Engineer: The target is a protein annotated as polyketide cyclase / dehydrase and lipid transport: MHQPEDELLAEALGRINYGGKIASRFLKNDISEFDSELQLGFGPALERVRTVLVELAPGARPELEAAGTDRVTLRVLTGGGALNLNPVVVTVEVTRSGEQTTAVHVRAIAKEGLIKQRAGQKTAERVAALLNGAGPSR

The starting binder is an antibody Fv: VH: QVQLQESGPGLVKPSQTLSLTCSFSGFSLSTSAVGVGWIRQPSGKGLEWLAHILWNDFKYYNPSLKSRLTISKDTSKNQVSLKITSVTAADTAVYFCAHVNAAFYSFDYWGQGTLVTVSS VL: DIQMTQSTSSLSASVGDRVTITCRASQSINNELNWYQQKPGKAVKLLIYYASLLKSGVPSRFSGSGSGTDYTLTISSLQQEDFATYFCQQGRYYPLTFGQGTKLEIK

The two are predicted to dock like this:
Amino acid sequence: MHQPEDELLAEALGRINYGGKIASRFLKNDISEFDSELQLGFGPALERVRTVLVELAPGARPELEAAGTDRVTLRVLTGGGALNLNPVVVTVEVTRSGEQTTAVHVRAIAKEGLIKQRAGQKTAERVAALLNGAGPSR
Amino acid sequence: QVQLQESGPGLVKPSQTLSLTCSFSGFSLSTSAVGVGWIRQPSGKGLEWLAHILWNDFKYYNPSLKSRLTISKDTSKNQVSLKITSVTAADTAVYFCAHVNAAFYSFDYWGQGTLVTVSS
Amino acid sequence: DIQMTQSTSSLSASVGDRVTITCRASQSINNELNWYQQKPGKAVKLLIYYASLLKSGVPSRFSGSGSGTDYTLTISSLQQEDFATYFCQQGRYYPLTFGQGTKLEIK
């Protein structure tokens, strides 16, 4: 279940600094997950999820991990923490649960360093806010 | 109701700069994952994507025309502009602007198109 | 660049027919395939996005299917208003590219 995420995190950490890929094997994962049910049919729900992922990672495209008529799994790599150098892998599973309802499972995973930045938790909280349509206050 | 309308010169002489404006309503370029793009269609031929600009000011150009294209937006006026420099007869086409949904890179709503003829 | 091929440029059919229009990508596009309808004098209309999702307001007789490189638009029972040109378009790789179009004509 977590193997592709660990590989993506290791690669991202390796690009940031020398030895980061190897060191990541010894770091713990900061994992945050939540479920939500959108009052939207599958197509509109998938659109909202993809919109959130595009906003979260503007330079990246969500990768399709699995696709079906009733279920899609999307994954993005995004930055977090200071200077966006704390990589977070966000995986979203979108599952039809009714004609006008869609279940969404969000998983945000990052490596935990010496100073706990809680990048996985903060990213999951941001995704939850974006899925609920919470925008900047005026 | 989403609506888009192209405006352009109709006739342009070779080597000049073609300037097009897309005016739209029913959506905003400040909305996440929204953009406006330009597509052209020569008479009796297929569609060619030219460029689009997204809500976050990211700009993307067709490489076959990249050095000749400039896209810009005025979010407060709900307008997007495209300039094409050094035009030739190959640039004669109907030009469309369209709402871009960056979640799928689909063109969800199109204008009616405006014909531009490049002729001496 | 991704070449989008609609091998049939023109197709004749009668009202009530089941019609299929095919589109092939030169490499896998991960369901990032959209279908459009173009009629003279009207704005181009998005029908299907993400290979199989029906755009709001599009009649349910339209459906999309396919994966990888091969995609199909189906009209289950052709109506008089469906005579038009149909384009596929991939959204996975820049430059965004369209198929050459398939003109659906009355038999």

Where do they meet?

Analyst: The site spans a target helix from G43 to E55, a loop from P58 to P62, and strand residues including E63 and L64. Binder residues carry VH or VL, and numbering is sequential along each chain. All structures and outcomes here are computed predictions, not measurements.

Engineer: VL S52, in CDR-L2, has no steady contact with the target. Determine whether binding rises after VL S52N.

Analyst: No, predicted binding stays flat. Asparagine makes no lasting contact either, so the starting sequence remains our working design.

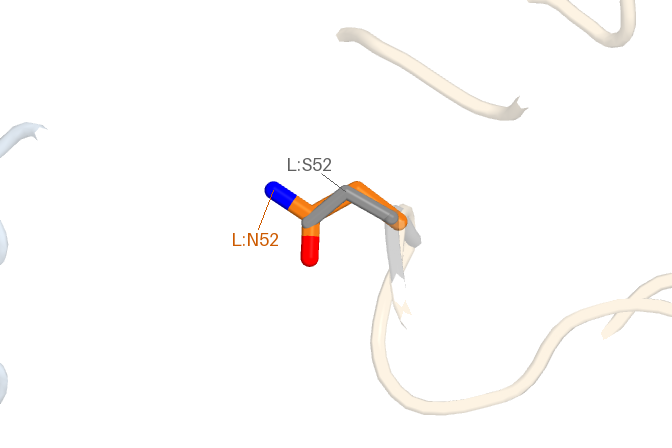
VL S52N, with the old side chain gray and the new one orange; target residues, blue in close-ups, are too distant to appear here. Each close-up shows one of several predicted models, with close polar atoms joined by dashes; the text counts only contacts that most of the models share.

Engineer: VH F58 in CDR-H2 rests on target P58, and VL L53 in CDR-L2 on target G43. Describe briefly the consequence of VH F58K with VL L53I.

Analyst: A large predicted decline, with no reliable pose. Losing the ring against proline or moving the branch point near the helix could spoil the fit, but the two effects can't be separated.

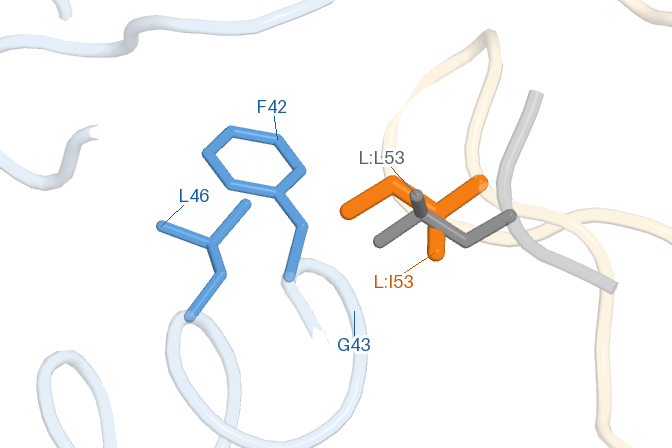
VL L53I with target F42, G43 and L46.

Engineer: VH F104, in CDR-H3, lies against target L46, E47 and R50. If we introduce VH F104Y, should we expect improvement?

Analyst: No, expect a steep decline. The binder can't be placed with confidence, perhaps because this spot has no room for an added hydroxyl.

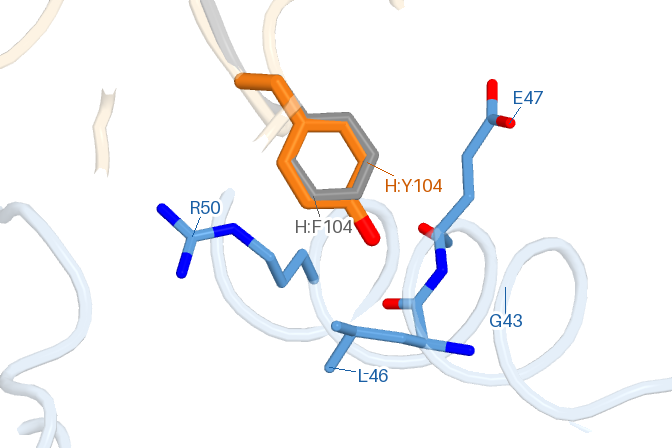
VH F104Y laid onto the working design's pose, with target G43, L46, E47 and R50.

Engineer: VL N31, in CDR-L1, only grazes target A67. Does VL N31D bring stronger binding than the working design's?

Analyst: No, predicted binding roughly matches it. Aspartate brushes target L64 and A67, probably too lightly to matter, and we keep asparagine.

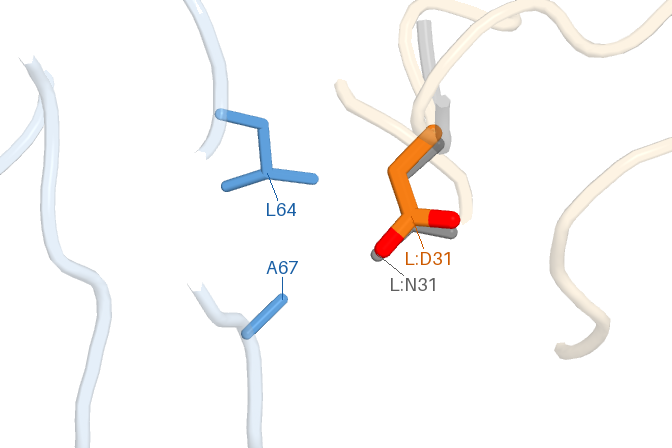
VL N31D with target L64 and A67.

Engineer: VL R92, in CDR-L3, forms a salt bridge with target E63 and a backbone hydrogen bond to target R61. What happens with VL R92D?

Analyst: Predicted binding gets weaker, and the pose is uncertain. Reversing the charge likely turns attraction to target E63 into repulsion.

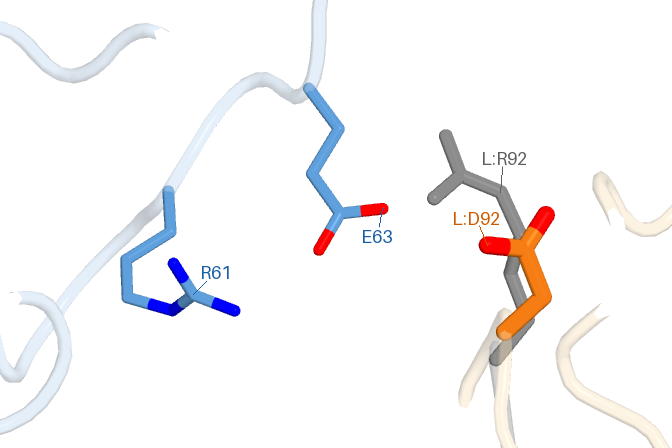
VL R92D with target R61 and E63.

Engineer: VH S32 in CDR-H1 hydrogen-bonds to target E55, while VH N56 in CDR-H2 just reaches target P58. Determine whether binding rises after VH S32N with VH N56D.

Analyst: No, it is predicted to fall sharply, leaving no dependable pose. The longer asparagine may disrupt serine's bond, or the new acid may repel target E55; neither mutation is isolated.

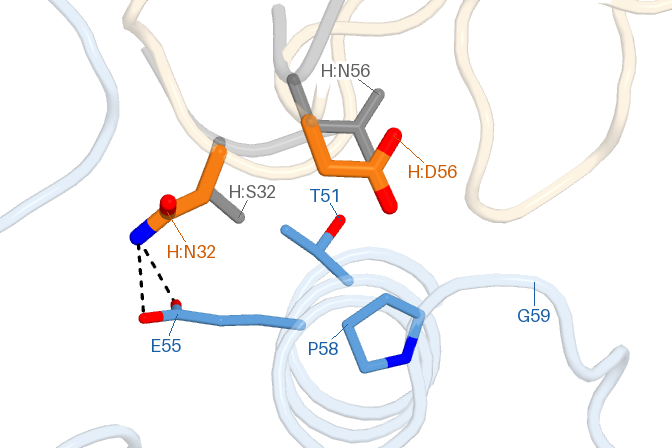
VH S32N and VH N56D with target T51, E55, P58 and G59.

Engineer: VH A103, in CDR-H3, sits against target R50 and hydrogen-bonds to it through the backbone. Sum up the consequence of VH A103E.

Analyst: A large computed decline. No trustworthy pose emerges. Although glutamate could in principle pair with arginine, it is probably too big for a position so close to the helix.

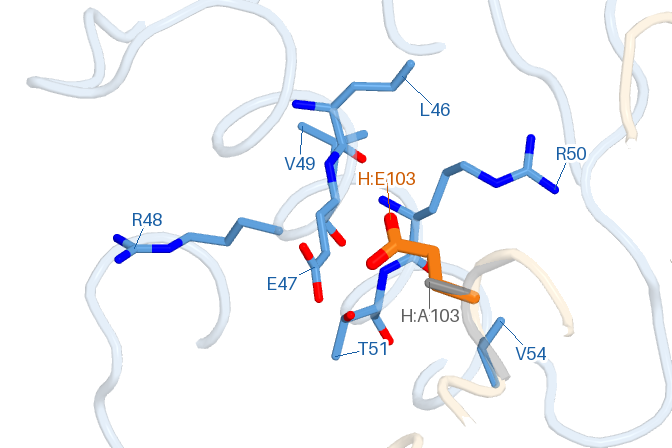
VH A103E laid onto the working design's pose, with target residues including E47, R50, T51 and V54.

Engineer: VH W55, in CDR-H2, leans on target V54. Should we expect VH W55L to improve the binder?

Analyst: No, expect a decline. Leucine holds no steady contact, apparently lacking tryptophan's reach to the nonpolar valine. Elsewhere, VL Y49 gains a hydrogen bond to target E47, while VL R92 loses its salt bridge with target E63.

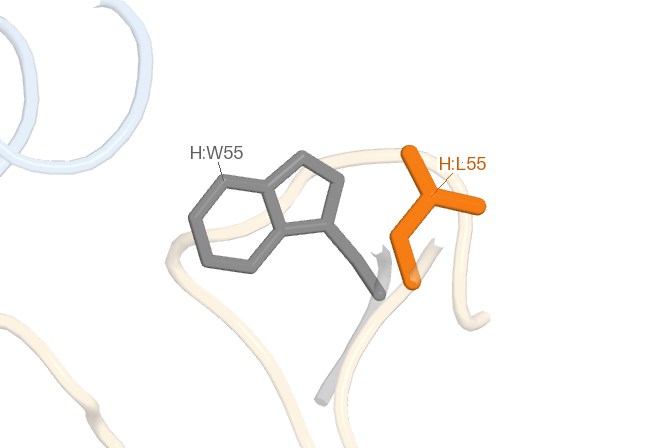
VH W55L, with the earlier binder laid onto the new pose and no target residue near enough to draw.

Engineer: Back to VH F104, whose ring covers target L46, E47 and R50. Does VH F104D bring stronger binding?

Analyst: No, modelled binding weakens greatly, and the placement is unreliable. Aspartate gives up the ring's broad surface and may also be repelled by target E47.

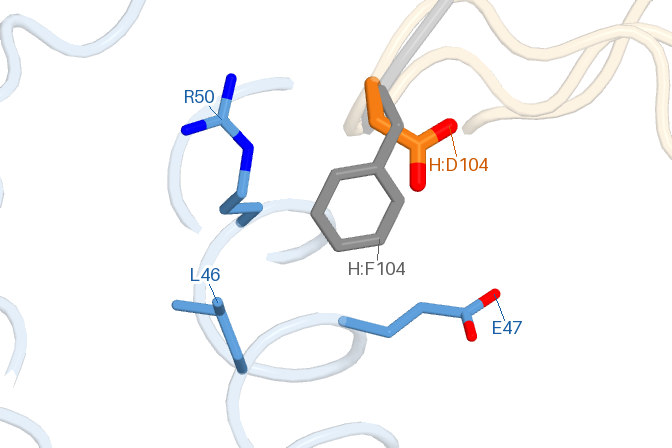
VH F104D laid onto the working design's pose, with target L46, E47 and R50.

Engineer: What happens if we go with VL R92I, replacing the arginine that pairs with target E63 and bonds to target R61?

Analyst: Predicted binding gets weaker. The backbone hydrogen bond to target R61 survives, but the salt bridge goes. Together with VL R92D, this suggests a positive charge is useful here.

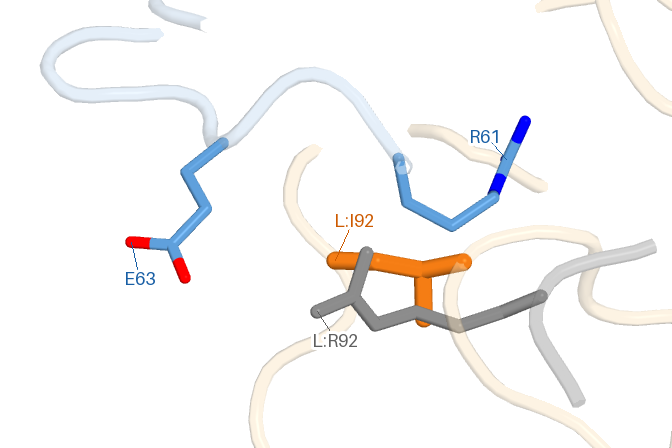
VL R92I with target R61 and E63.

Engineer: VL Y50 in CDR-L2 presses on target L46, and VL Y94 in CDR-L3 skims target R61. Determine whether binding rises after VL Y50Q with VL Y94W.

Analyst: No, computed binding falls steeply, without a credible pose. Glutamine may cover the leucine poorly, or tryptophan may crowd the loop; either or both could be responsible.

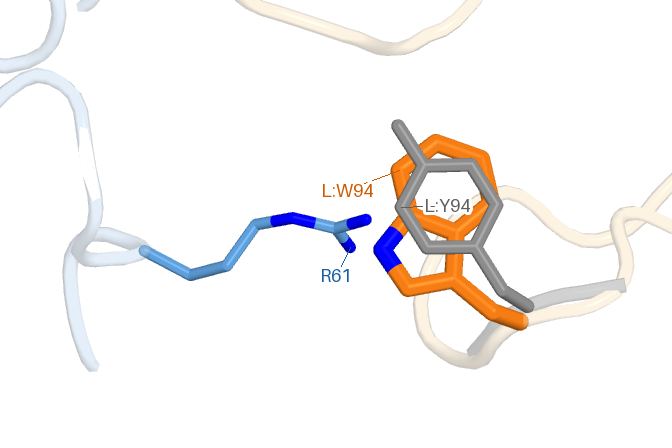
VL Y94W laid onto the working design's pose, with target R61.

Engineer: VH F104H puts a different ring where phenylalanine meets target L46, E47 and R50. Describe the consequence.

Analyst: A large predicted decline, with the pose unresolved. Tyrosine, aspartate and histidine are all more polar than phenylalanine, so this position seems to need a nonpolar ring.

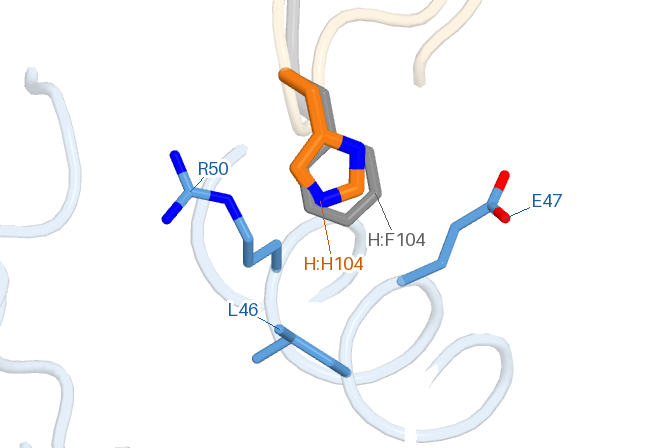
VH F104H laid onto the working design's pose, with target L46, E47 and R50.

Engineer: If we introduce VH A103Y, replacing the alanine tucked against target R50, should we expect improvement?

Analyst: No, expect a severe decline. There is no firm pose to inspect, but two chemically different, larger residues now fare badly here, which suggests limited space.

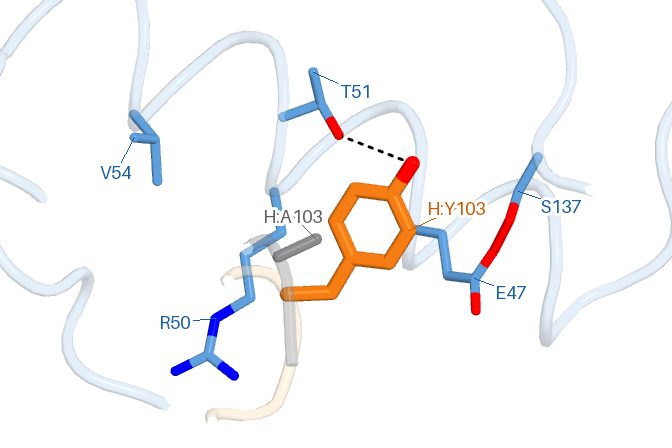
VH A103Y with target E47, R50, T51, V54 and S137.

Engineer: VH Y105, in CDR-H3, lies against target R61. Does VH Y105D bring stronger binding?

Analyst: No, predicted binding is about level. Aspartate forms a salt bridge with target R61, and VL Y94 now rests on that arginine and hydrogen-bonds to it. These gains may only offset the lost ring and the cost of taking a charge out of water. The working design is still the starting one.

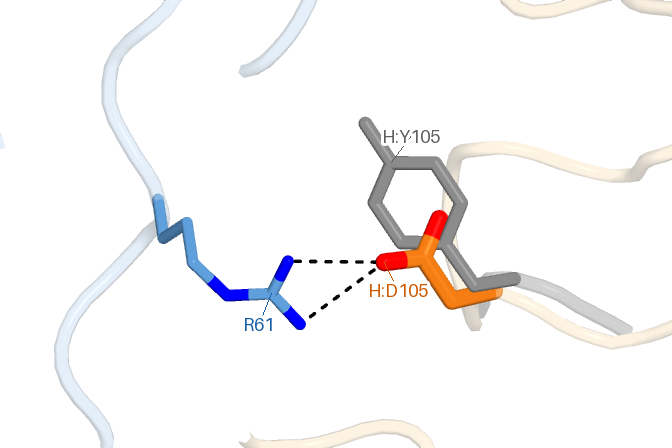
VH Y105D with target R61.

Engineer: VL Y49, a framework residue, lightly touches target G43 and E47. What happens with VL Y49H?

Analyst: Predicted binding improves. Histidine just grazes target E47, and VH F104 loses its packing against target L46, so the contacts don't explain the gain. VL Y49H enters the working design.

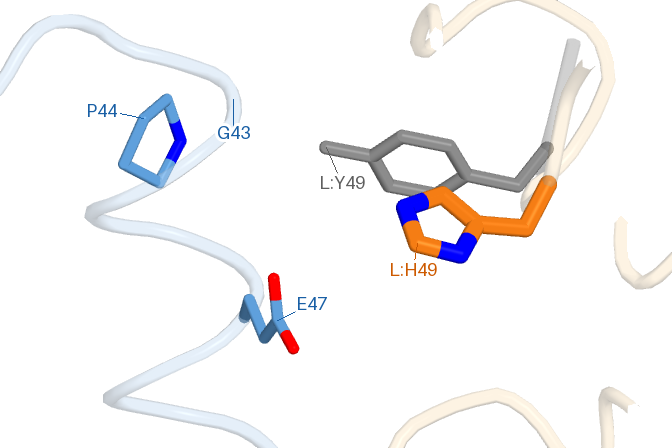
VL Y49H with target G43, P44 and E47.

Engineer: On that background, VH Y105 still rests on target R61. Determine whether binding rises after VH Y105N.

Analyst: Yes, it is predicted to rise. Asparagine stays against target R61, which gains hydrogen bonds from the backbone of VH A102 and VH A103 and loses those with VL G91 and VL R92. A small neutral side chain may let the arginine settle against CDR-H3, whereas aspartate pairs with it directly. The working design now also carries VH Y105N.

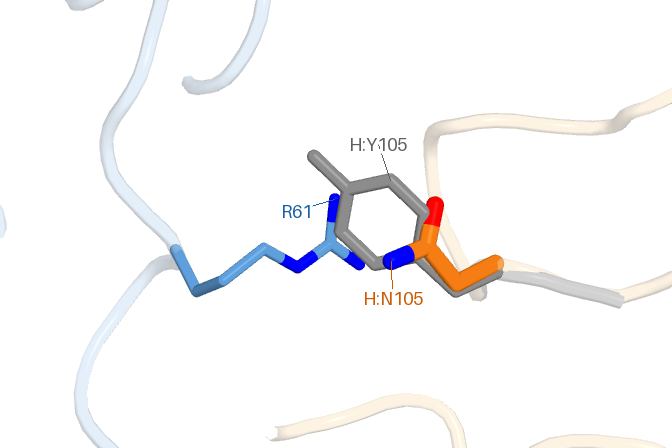
VH Y105N with target R61.

Engineer: VL N30, in CDR-L1, sits against target L64, and VL R92 retains its salt bridge with target E63. Describe briefly the consequence of VL N30E with VL R92K.

Analyst: A predicted improvement, and both mutations are kept. VL E30 stays against target L64 and hydrogen-bonds to its backbone, while VL N31 now packs there too. Yet VL E30 lies near the like charge of target E63, and VL K92 only brushes target R61, P62 and E63, without the salt bridge. The added strand contacts may outweigh those costs, with lysine's charge perhaps softening the repulsion, but neither mutation can take the credit alone.

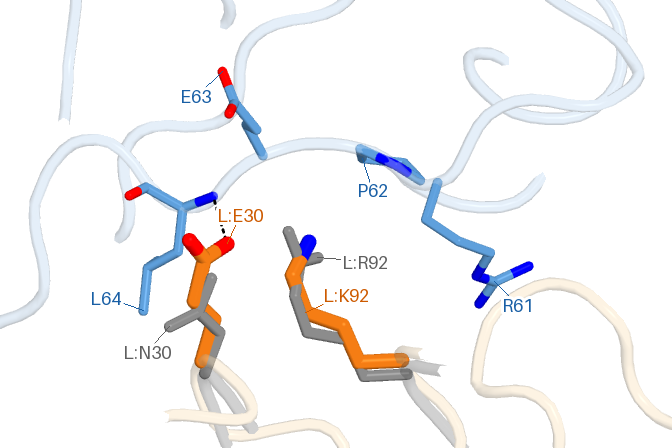
VL N30E and VL R92K with target R61, P62, E63 and L64.

Engineer: Which design comes out best overall?

Analyst: The one combining VH Y105N with VL N30E, Y49H and R92K. It is predicted to bind far better than the start, with a confidently modelled interface. Its sequence is: VH: QVQLQESGPGLVKPSQTLSLTCSFSGFSLSTSAVGVGWIRQPSGKGLEWLAHILWNDFKYYNPSLKSRLTISKDTSKNQVSLKITSVTAADTAVYFCAHVNAAFNSFDYWGQGTLVTVSS VL: DIQMTQSTSSLSASVGDRVTITCRASQSIENELNWYQQKPGKAVKLLIHYASLLKSGVPSRFSGSGSGTDYTLTISSLQQEDFATYFCQQGKYYPLTFGQGTKLEIK

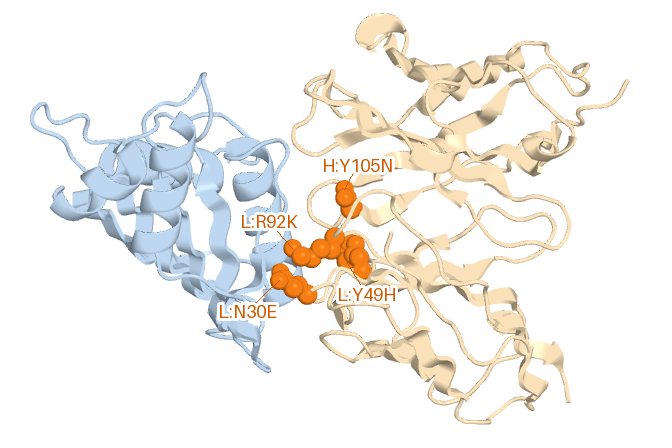
The whole final complex, with the target pale blue, the binder pale orange and the side chains that differ from the start as orange spheres.

Engineer: So what does this target want from a binder?

Analyst: Along the helix, the predictions favor a small residue at VH 103, phenylalanine at VH 104 against target E47 and R50, and tryptophan at VH 55 reaching target V54. Polar partners surround them: VH S32 with target E55, VH N101 with target E47, and VL E32 with target R50 and R61, although none is probed alone. The rings of VH F58 and VL Y50 also look worth keeping, on the weaker evidence of paired mutations.

At target R61, the predictions favor asparagine at VH 105, with the CDR-H3 backbone supplying hydrogen bonds. At the strand they favor VL E30 together with VL K92, and in the framework, histidine at VL 49. They argue against bulk at VH 103, polar replacements at VH 104, trimming VH W55 to leucine, and removing or reversing the positive charge at VL 92.